Substitutions in an antibody against ribosomal protein uS17

The antibody covers a stretch of β-strands and neighboring loops on small ribosomal subunit protein uS17 from Thermoplasma acidophilum. This surface mixes valine, alanine and isoleucine side chains with polar groups and several lysines.

Target sequence: MYTRNIGLDVKLPESECNDPHCPYHGKLSVRGQVLTGKVVSANMTKSAVVAREYQQYIPKYERKATKIKKYHVHVPDCIKIKPGDTVRFAECRKLAKTISFVIVEKVNQ

Starting antibody Fv: VH: QVQLQESGAGLVKPSETLSLTCGVAGGSISDGNDSWIRQPPGKGLEWIGEIYDRGRTNYNPSLKSRVTISVDTSKSQFSLKLSSVTAADTAVYYCARKGGDPELEAYFAYWGQGTLVTVSS VL: DIQMTQSPSILSASVGDRVTITCRASQSVYDFLAWYQQKPGKAPTLVIYDADKLHSGVPSRFSGTESGTEFTLTISSLQPDDFATYYCQQAWDLPPTFGQGTKLEIK

Modelled complex:
């Protein structure tokens, strides 16, 4: 089995897996922009919470404030992560009630 | 409903190894992130370390050289070993689990009753 | 490590009072902040998560706020059951760290 091209500018995983929800080795299609965030928790098997910083303009004070959006993401078996890691993730079809994103790359530190 | 129960010896001699076990009921041990947290008498809380995803661990850097946390999935238990103890390690030791809901995954939603461990000669 | 500093260390108050406990982080933790209540001889219990959200079963008189790295826990009308020690905890970075605690006592 080979690692398929997912149509994004990302580093391919080093290992293969049998995860049907893996964008590289399974049937999962991904789309949209690749987002970057910090893994806050990785408590459950094959899922994680990723926090992404963004800027929000506040018209009353004519300033931007840094905000956090939390994403519940699927973790392909071929990508190993831990809390504190920086990861890249992309939108996919809804895999669970709160999961519509999948990790596509762990950023080397 | 997840329930946690600490067990182990309540008295440990200096320089020896503190050993505790936490039993997990009402949930699967492989489905959670489980921690040991301690509280010296009359003082605040200190996170010791966690175990998750069938054996991955993170330890408090202040204790890392002395801490081992392990899991026995067949017994639904995880354990703490803290080596080379001193009087400073006297504390109530809690096991705790982070919440299962996505919103609560970063926070300790379930706690055991705690067990006092005294380090004394 | 992110240091969490609580104030005051001890707060004396009467039933019915509005009380505020403050927690300050040594760096940004965004909204990854929890408040725990601990009664003597008992384990802590979660009160507030994500800085301002009430955990299930917590009375609505409890609330949390955030301004930069400063967080507050407010009890709008103190009840006898609320006399306890309160801890904040950041969940942004490892190791998770707690404030030193605020003991809320009967005046």
């Amino acid at each position: 089995m080979y690692t398929r091209n997912i149509g994004l500018d990302v580093k391919l995983p080093e290992s293969e897996c049998n995860d049907p929800h893996c964008p590289y080795h399974g049937k999962l299609s991904v789309r949209g922009q690749v987002l970057t965030g910090k893994v806050v928790s990785a408590n459950m098997t094959k899922s994680a919470v990723v926090a992404r910083e963004y800027q929000q303009y506040i018209p009353k004070y004519e300033r931007k404030a840094t905000k956090i959006k939390k994403y519940h993401v699927h973790v392909p078996d071929c990508i190993k992560i831990k809390p504190g890691d920086t990861v890249r993730f992309a939108e996919c079809r809804k895999l669970a009630k709160t999961i519509s994103f999948v990790i596509v790359e762990k950023v080397n530190q | 409903q997840v329930q946690l129960q600490e067990s182990g010896a309540g008295l440990v001699k200096p320089s020896e190894t503190l050993s505790l076990t936490c039993g997990v009921a009402g949930g699967s041990i492989s489905d959670g992130n489980d921690s040991w947290i301690r509280q010296p008498p009359g003082k605040g809380l200190e996170w010791i370390g966690e175990i998750y995803d069938r054996g991955r661990t993170n330890y408090n850097p202040s204790l890392k050289s002395r801490v081992t946390i392990s899991v026995d999935t067949s017994k639904s238990q995880f354990s703490l070993k803290l080596s080379s103890v001193t009087a400073a390690d006297t504390a109530v030791y809690y096991c705790a689990r982070k919440g299962g809901d996505p919103e609560l995954e970063a926070y300790f939603a379930y706690w055991g009753q705690g067990t006092l461990v005294t380090v004394s000669s | 490590d992110i240091q969490m500093t609580q104030s005051p260390s001890i707060l004396s108050a009467s039933v019915g009072d509005r009380v505020t406990i403050t927690c300050r982080a040594s760096q940004s933790v965004y909204d990854f902040l929890a408040w725990y209540q601990q009664k003597p001889g008992k384990a802590p219990t979660l009160v507030i998560y994500d800085a301002d959200k009430l955990h299930s079963g917590v009375p609505s008189r409890f609330s949390g706020t955030e301004s930069g790295t400063e967080f507050t826990l407010t009890i709008s009308s103190l009840q006898p059951d609320d006399f306890a020690t309160y801890y904040c905890q950041q969940a942004w970075d490892l190791p998770p760290t707690f404030g030193q605690g605020t003991k809320l006592e009967i005046k």

All structures here are models, and every effect on binding is a computed estimate that no experiment has tested. Numbering runs sequentially along each chain. Antibody residues are marked heavy or light, and unmarked residues belong to the target.

At the start, light F32 and light W92 cover target V40 and A51. Light D31 and light D50 form salt bridges with K70, as light D93 does with K38, while the heavy chain lies along S41, A42 and N43. Each mutant is compared with the parent, the best design so far, and its substitutions carry forward only if it becomes the new parent.

1. Heavy D53→L is predicted to improve binding slightly and gives the new parent. The aspartate in CDR-H2 has no lasting target contact, whereas leucine rests against M44 and T45. A nonpolar side chain probably suits the methionine and the threonine methyl group better than a charge does.

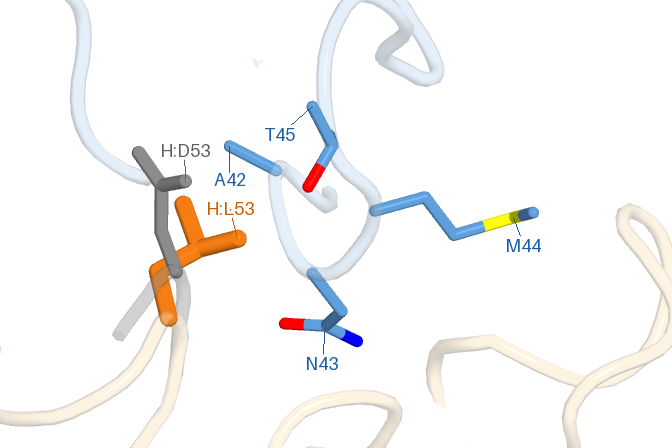
Heavy D53→L near target A42, N43, M44 and T45, with the old side chain gray, the new one orange and target residues blue. Throughout, dashed lines are the polar contacts of just the one model drawn; only those that persist from model to model count as bonds in the text.

2. Heavy S30→N leaves predicted binding about the same and is not kept. Neither side chain engages the target steadily from this CDR-H1 position.

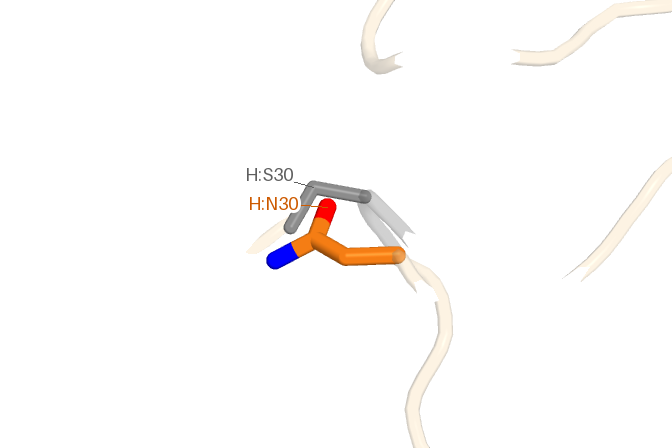
Heavy S30→N, with no target residue close enough to draw.

3. Light W92→Q comes out far behind in the prediction. The CDR-L3 tryptophan lies against K38, A51 and I68, and its backbone hydrogen-bonds to K38. The mutant cannot be placed reliably on the target, perhaps because polar glutamine is a poor cover for this largely nonpolar patch.

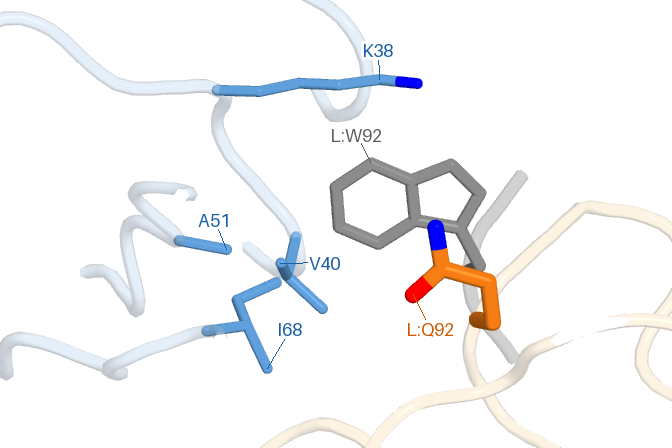
Light W92→Q beside target K38, V40, A51 and I68.

4. Heavy N58→W + light D50→Q + light D93→V is predicted to destabilize the complex severely. In the parent, heavy N58 only grazes P83, while the light aspartates pair with K70 and K38. The mutant yields no dependable structure. Losing those charge pairs or adding a bulky ring could be responsible.

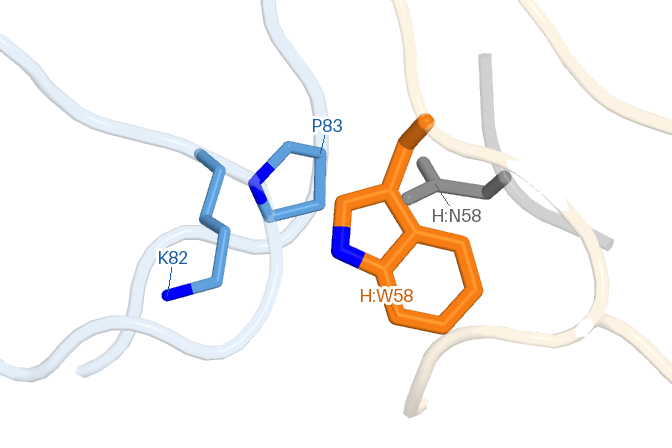
Heavy N58→W near target K82 and P83.

5. Heavy L53→S + light W92→Y + light D93→M is predicted to impair binding greatly. It replaces the leucine against M44 and T45, shrinks the ring over A51 and I68, and removes the charge facing K38. No clear binding arrangement emerges, and no single substitution can be blamed.

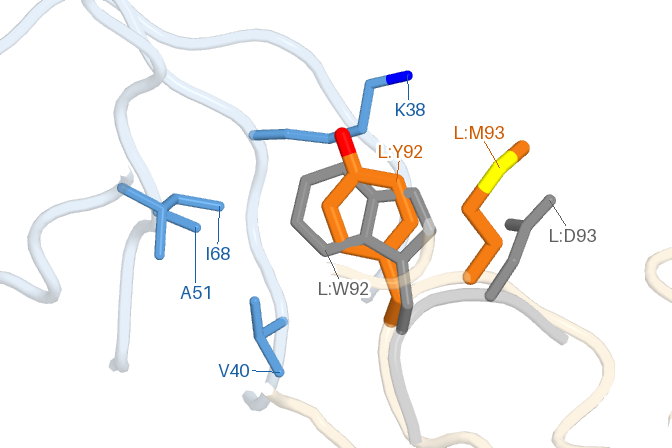
Light W92→Y + light D93→M with target K38, V40, A51 and I68.

6. With heavy L53→W, the mutant falls behind in the prediction. Tryptophan trades M44 and T45 for K46, V75 and D77, and heavy R54 ends up near the similarly charged K46. The larger ring may force a less favorable fit, despite new hydrogen bonds nearby.

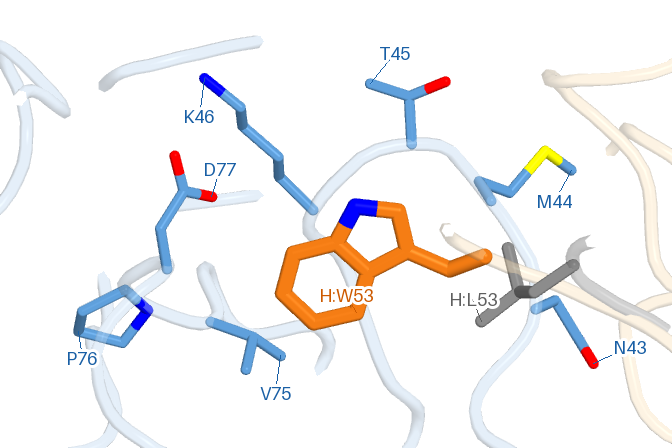
Heavy L53→W among target M44, T45, K46, V75 and D77.

7. Heavy L53→S is predicted to impair binding. The mutant's position on the target is uncertain, but serine is probably too small and polar to reproduce leucine's contact with M44 and T45.

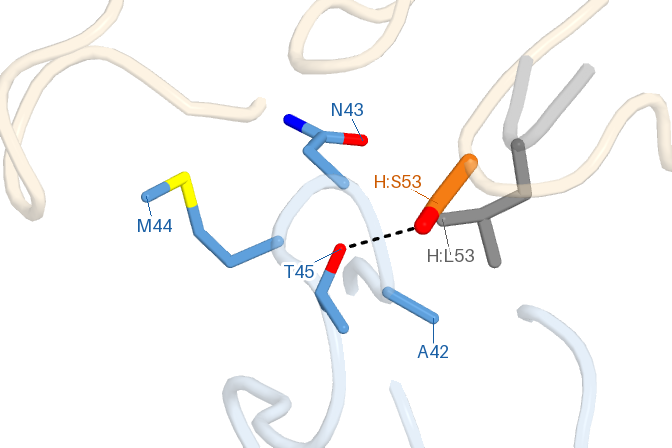
Heavy L53→S beside target A42, N43, M44 and T45.

8. Heavy L53→Y + heavy E105→R + light W92→Y comes out level in the prediction, so the parent stays. Heavy Y53 retains M44, reaches K46 and hydrogen-bonds to D77. Heavy R105 in CDR-H3 bonds to S41 and S47, where glutamate bonds to S41 and N43. Light Y92 keeps K38 but exchanges A51 and I68 for V40 and a hydrogen bond to E53. Gains and losses may cancel.

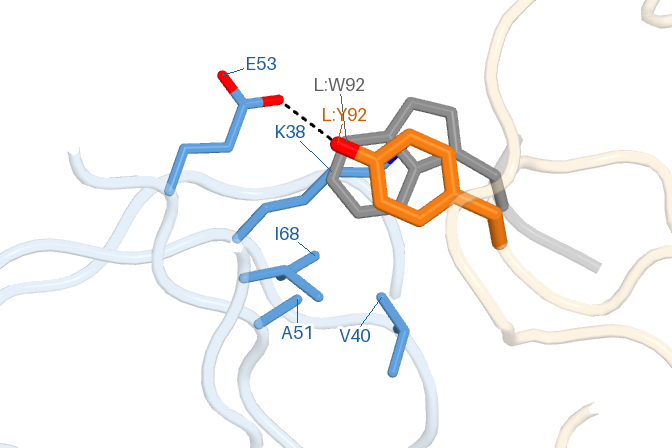
Light W92→Y with target K38, V40, A51, E53 and I68.

9. For light Y30→L + light D50→E, the prediction is a strongly destabilized complex. The parent's CDR-L1 tyrosine hydrogen-bonds to E53 and leans on T66 and I68, while its CDR-L2 aspartate pairs with K70. Leucine lacks the hydroxyl and glutamate holds its charge farther out, but without a trustworthy model of the mutant the cause remains open.

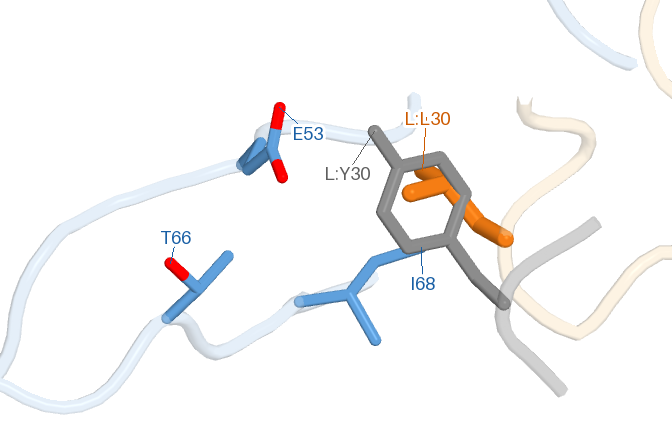
Light Y30→L near target E53, T66 and I68.

10. Heavy R56→Q + light D93→N is predicted to stabilize the complex, and this mutant becomes the parent. Glutamine only brushes I81, whose backbone accepts a hydrogen bond from the arginine. Asparagine turns the K38 salt bridge into a hydrogen bond. Elsewhere, heavy G32 and heavy N33 gain bonds to the backbones of M44 and A42, suggesting a better-seated heavy chain, though neither substitution can be credited alone.

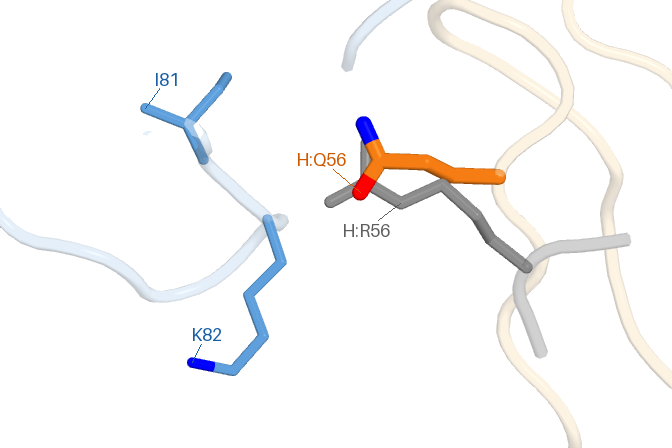
Heavy R56→Q beside target I81 and K82.

11. Light H55→A comes out behind in the prediction. Neither residue has a steady target contact from CDR-L2. The bonds just gained by heavy G32 and heavy N33 disappear, but local contacts do not explain why.

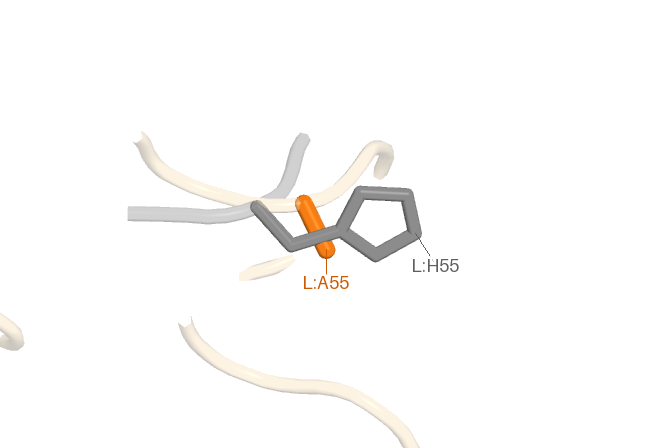
Light H55→A, with no target residue within drawing distance.

12. Light W92→G is predicted to impair binding severely. Glycine removes the whole side chain that covers K38, A51 and I68, and no reliable complex is modeled. Lost nonpolar contact is a likely cause, possibly compounded by a floppier loop.

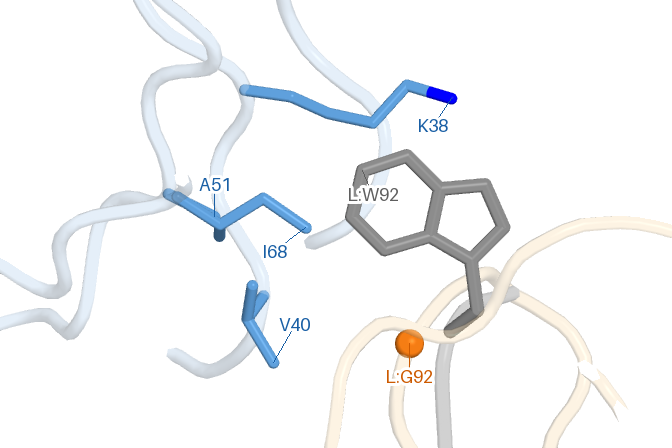
Light W92→G with target K38, V40, A51 and I68.

13. Light Y30→T makes little difference to predicted binding and is set aside. Threonine loses the hydrogen bond to E53 but still meets I68, so that bond appears dispensable in this parent.

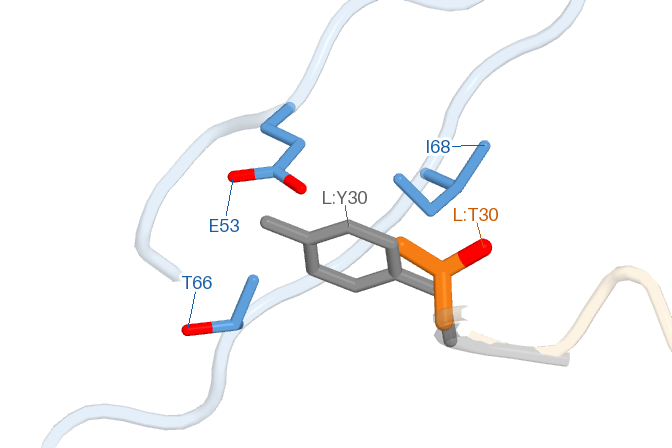
Light Y30→T beside target E53, T66 and I68.

14. Heavy S30→N + heavy E105→L + light P96→Y comes out slightly ahead in the prediction, and all three carry forward. Heavy L105 gives up glutamate's hydrogen bond to H72, keeps the backbone bond to S41, and nestles against N43, S47, A48 and V49. Heavy N30 loses a backbone bond to T45 and skims M44. Light Y96 just reaches V40 and P83, where proline has no steady contact. Leucine's broader packing may help, but its contribution is not isolated.

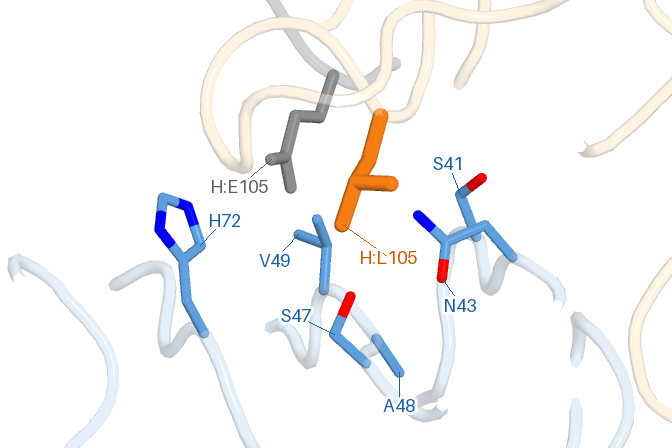
Heavy E105→L among target S41, N43, S47, A48, V49 and H72.

15. Light W92→L leaves the prediction essentially unchanged, and tryptophan stays. Leucine gives up the contacts with K38, A51 and I68 and only grazes V40, while heavy P102 and heavy E103 gain backbone bonds to H72. These may compensate, or a sizable nonpolar residue may suffice in this parent.

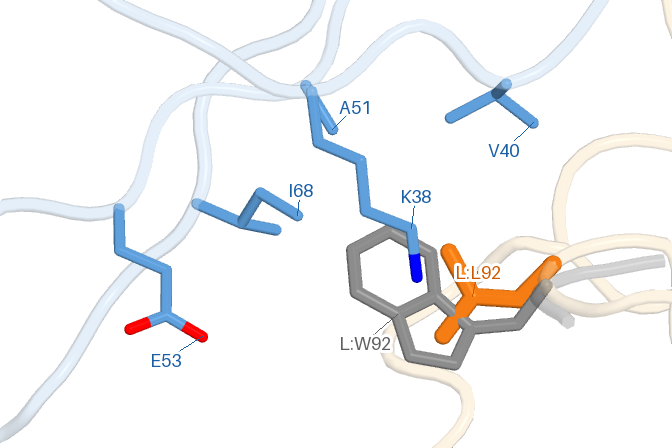
Light W92→L near target K38, V40, A51, E53 and I68.

16. Heavy A106→P is predicted to improve binding and joins the parent. Alanine in CDR-H3 scarcely reaches S41, whereas proline sits against V40 and V49. Its extra carbons plausibly fill space beside these valines, and heavy I51 and heavy L53 also gain contacts.

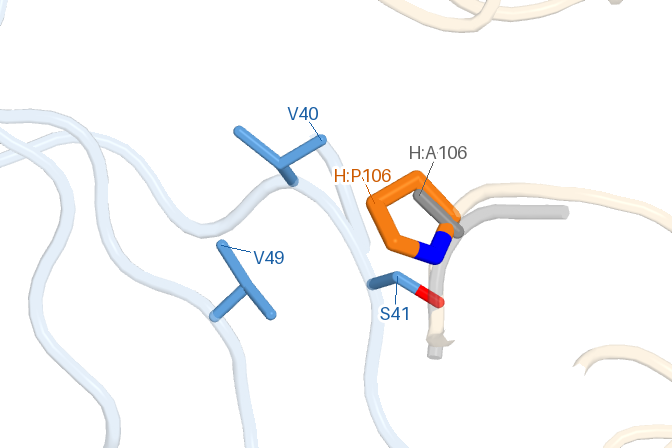
Heavy A106→P beside target V40, S41 and V49.

17. Heavy P102→H ties with the parent in the prediction and is not adopted. Histidine preserves this CDR-H3 position's contact with H72 and adds T98. Meanwhile, heavy R54 approaches the like charge of K80 and heavy L53 leaves M44, which may offset any gain.

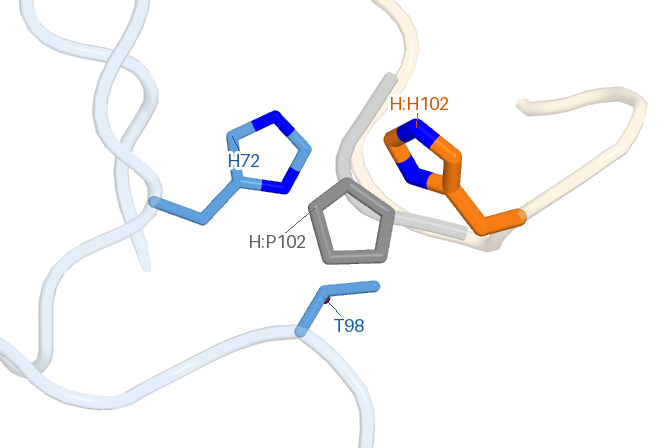
Heavy P102→H near target H72 and T98, with the old antibody laid onto the new pose.

18. Heavy P106→V is predicted to stabilize the complex and is kept. Valine holds on to V40 and V49 and adds S41, while heavy L105 gains contact with H72. The branched side chain may fit this nonpolar spot more closely while freeing the backbone from proline's constraint.

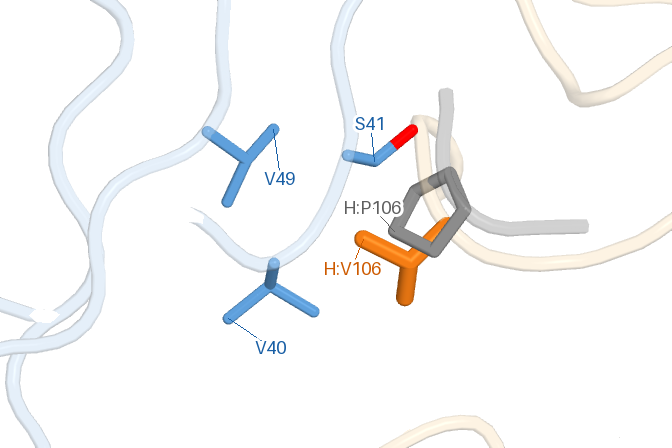
Heavy P106→V with target V40, S41 and V49.

Mutant 18 is the best design overall. It comes out far ahead of the start in the prediction, although confidence in its modeled interface is moderate. It carries heavy S30→N + D53→L + R56→Q + E105→L + A106→V and light D93→N + P96→Y.

Final antibody Fv: VH: QVQLQESGAGLVKPSETLSLTCGVAGGSINDGNDSWIRQPPGKGLEWIGEIYLRGQTNYNPSLKSRVTISVDTSKSQFSLKLSSVTAADTAVYYCARKGGDPELLVYFAYWGQGTLVTVSS VL: DIQMTQSPSILSASVGDRVTITCRASQSVYDFLAWYQQKPGKAPTLVIYDADKLHSGVPSRFSGTESGTEFTLTISSLQPDDFATYYCQQAWNLPYTFGQGTKLEIK

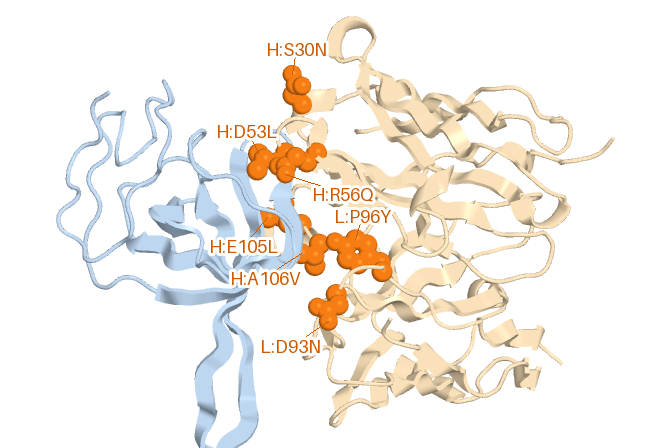
The final complex, with the target pale blue, the antibody pale orange and side chains that differ from the start as orange spheres.

Against this target, the predictions favor nonpolar cover over V40, V49, A51 and I68. Valine does best among the residues tried at heavy 106, alongside heavy L105 and light F32. Light 92 appears to need a sizable nonpolar or aromatic side chain: tryptophan serves, with leucine and tyrosine tolerated in particular backgrounds. At heavy 53, leucine is preferred to aspartate, serine or tryptophan.

Around this core, the favored models pair target K70 with acidic light D31 and light D50, and hydrogen-bond CDR-H1 to the backbones of A42, M44 and T45. Target K38 can accept a neutral hydrogen-bonding partner at light 93, while light 30 and heavy 102 allow some variation.

The predictions argue against glycine or glutamine at light 92 and against alanine at light 55, even though that position has no steady target contact. Changes at light D50 also call for caution, though they appear only in combinations.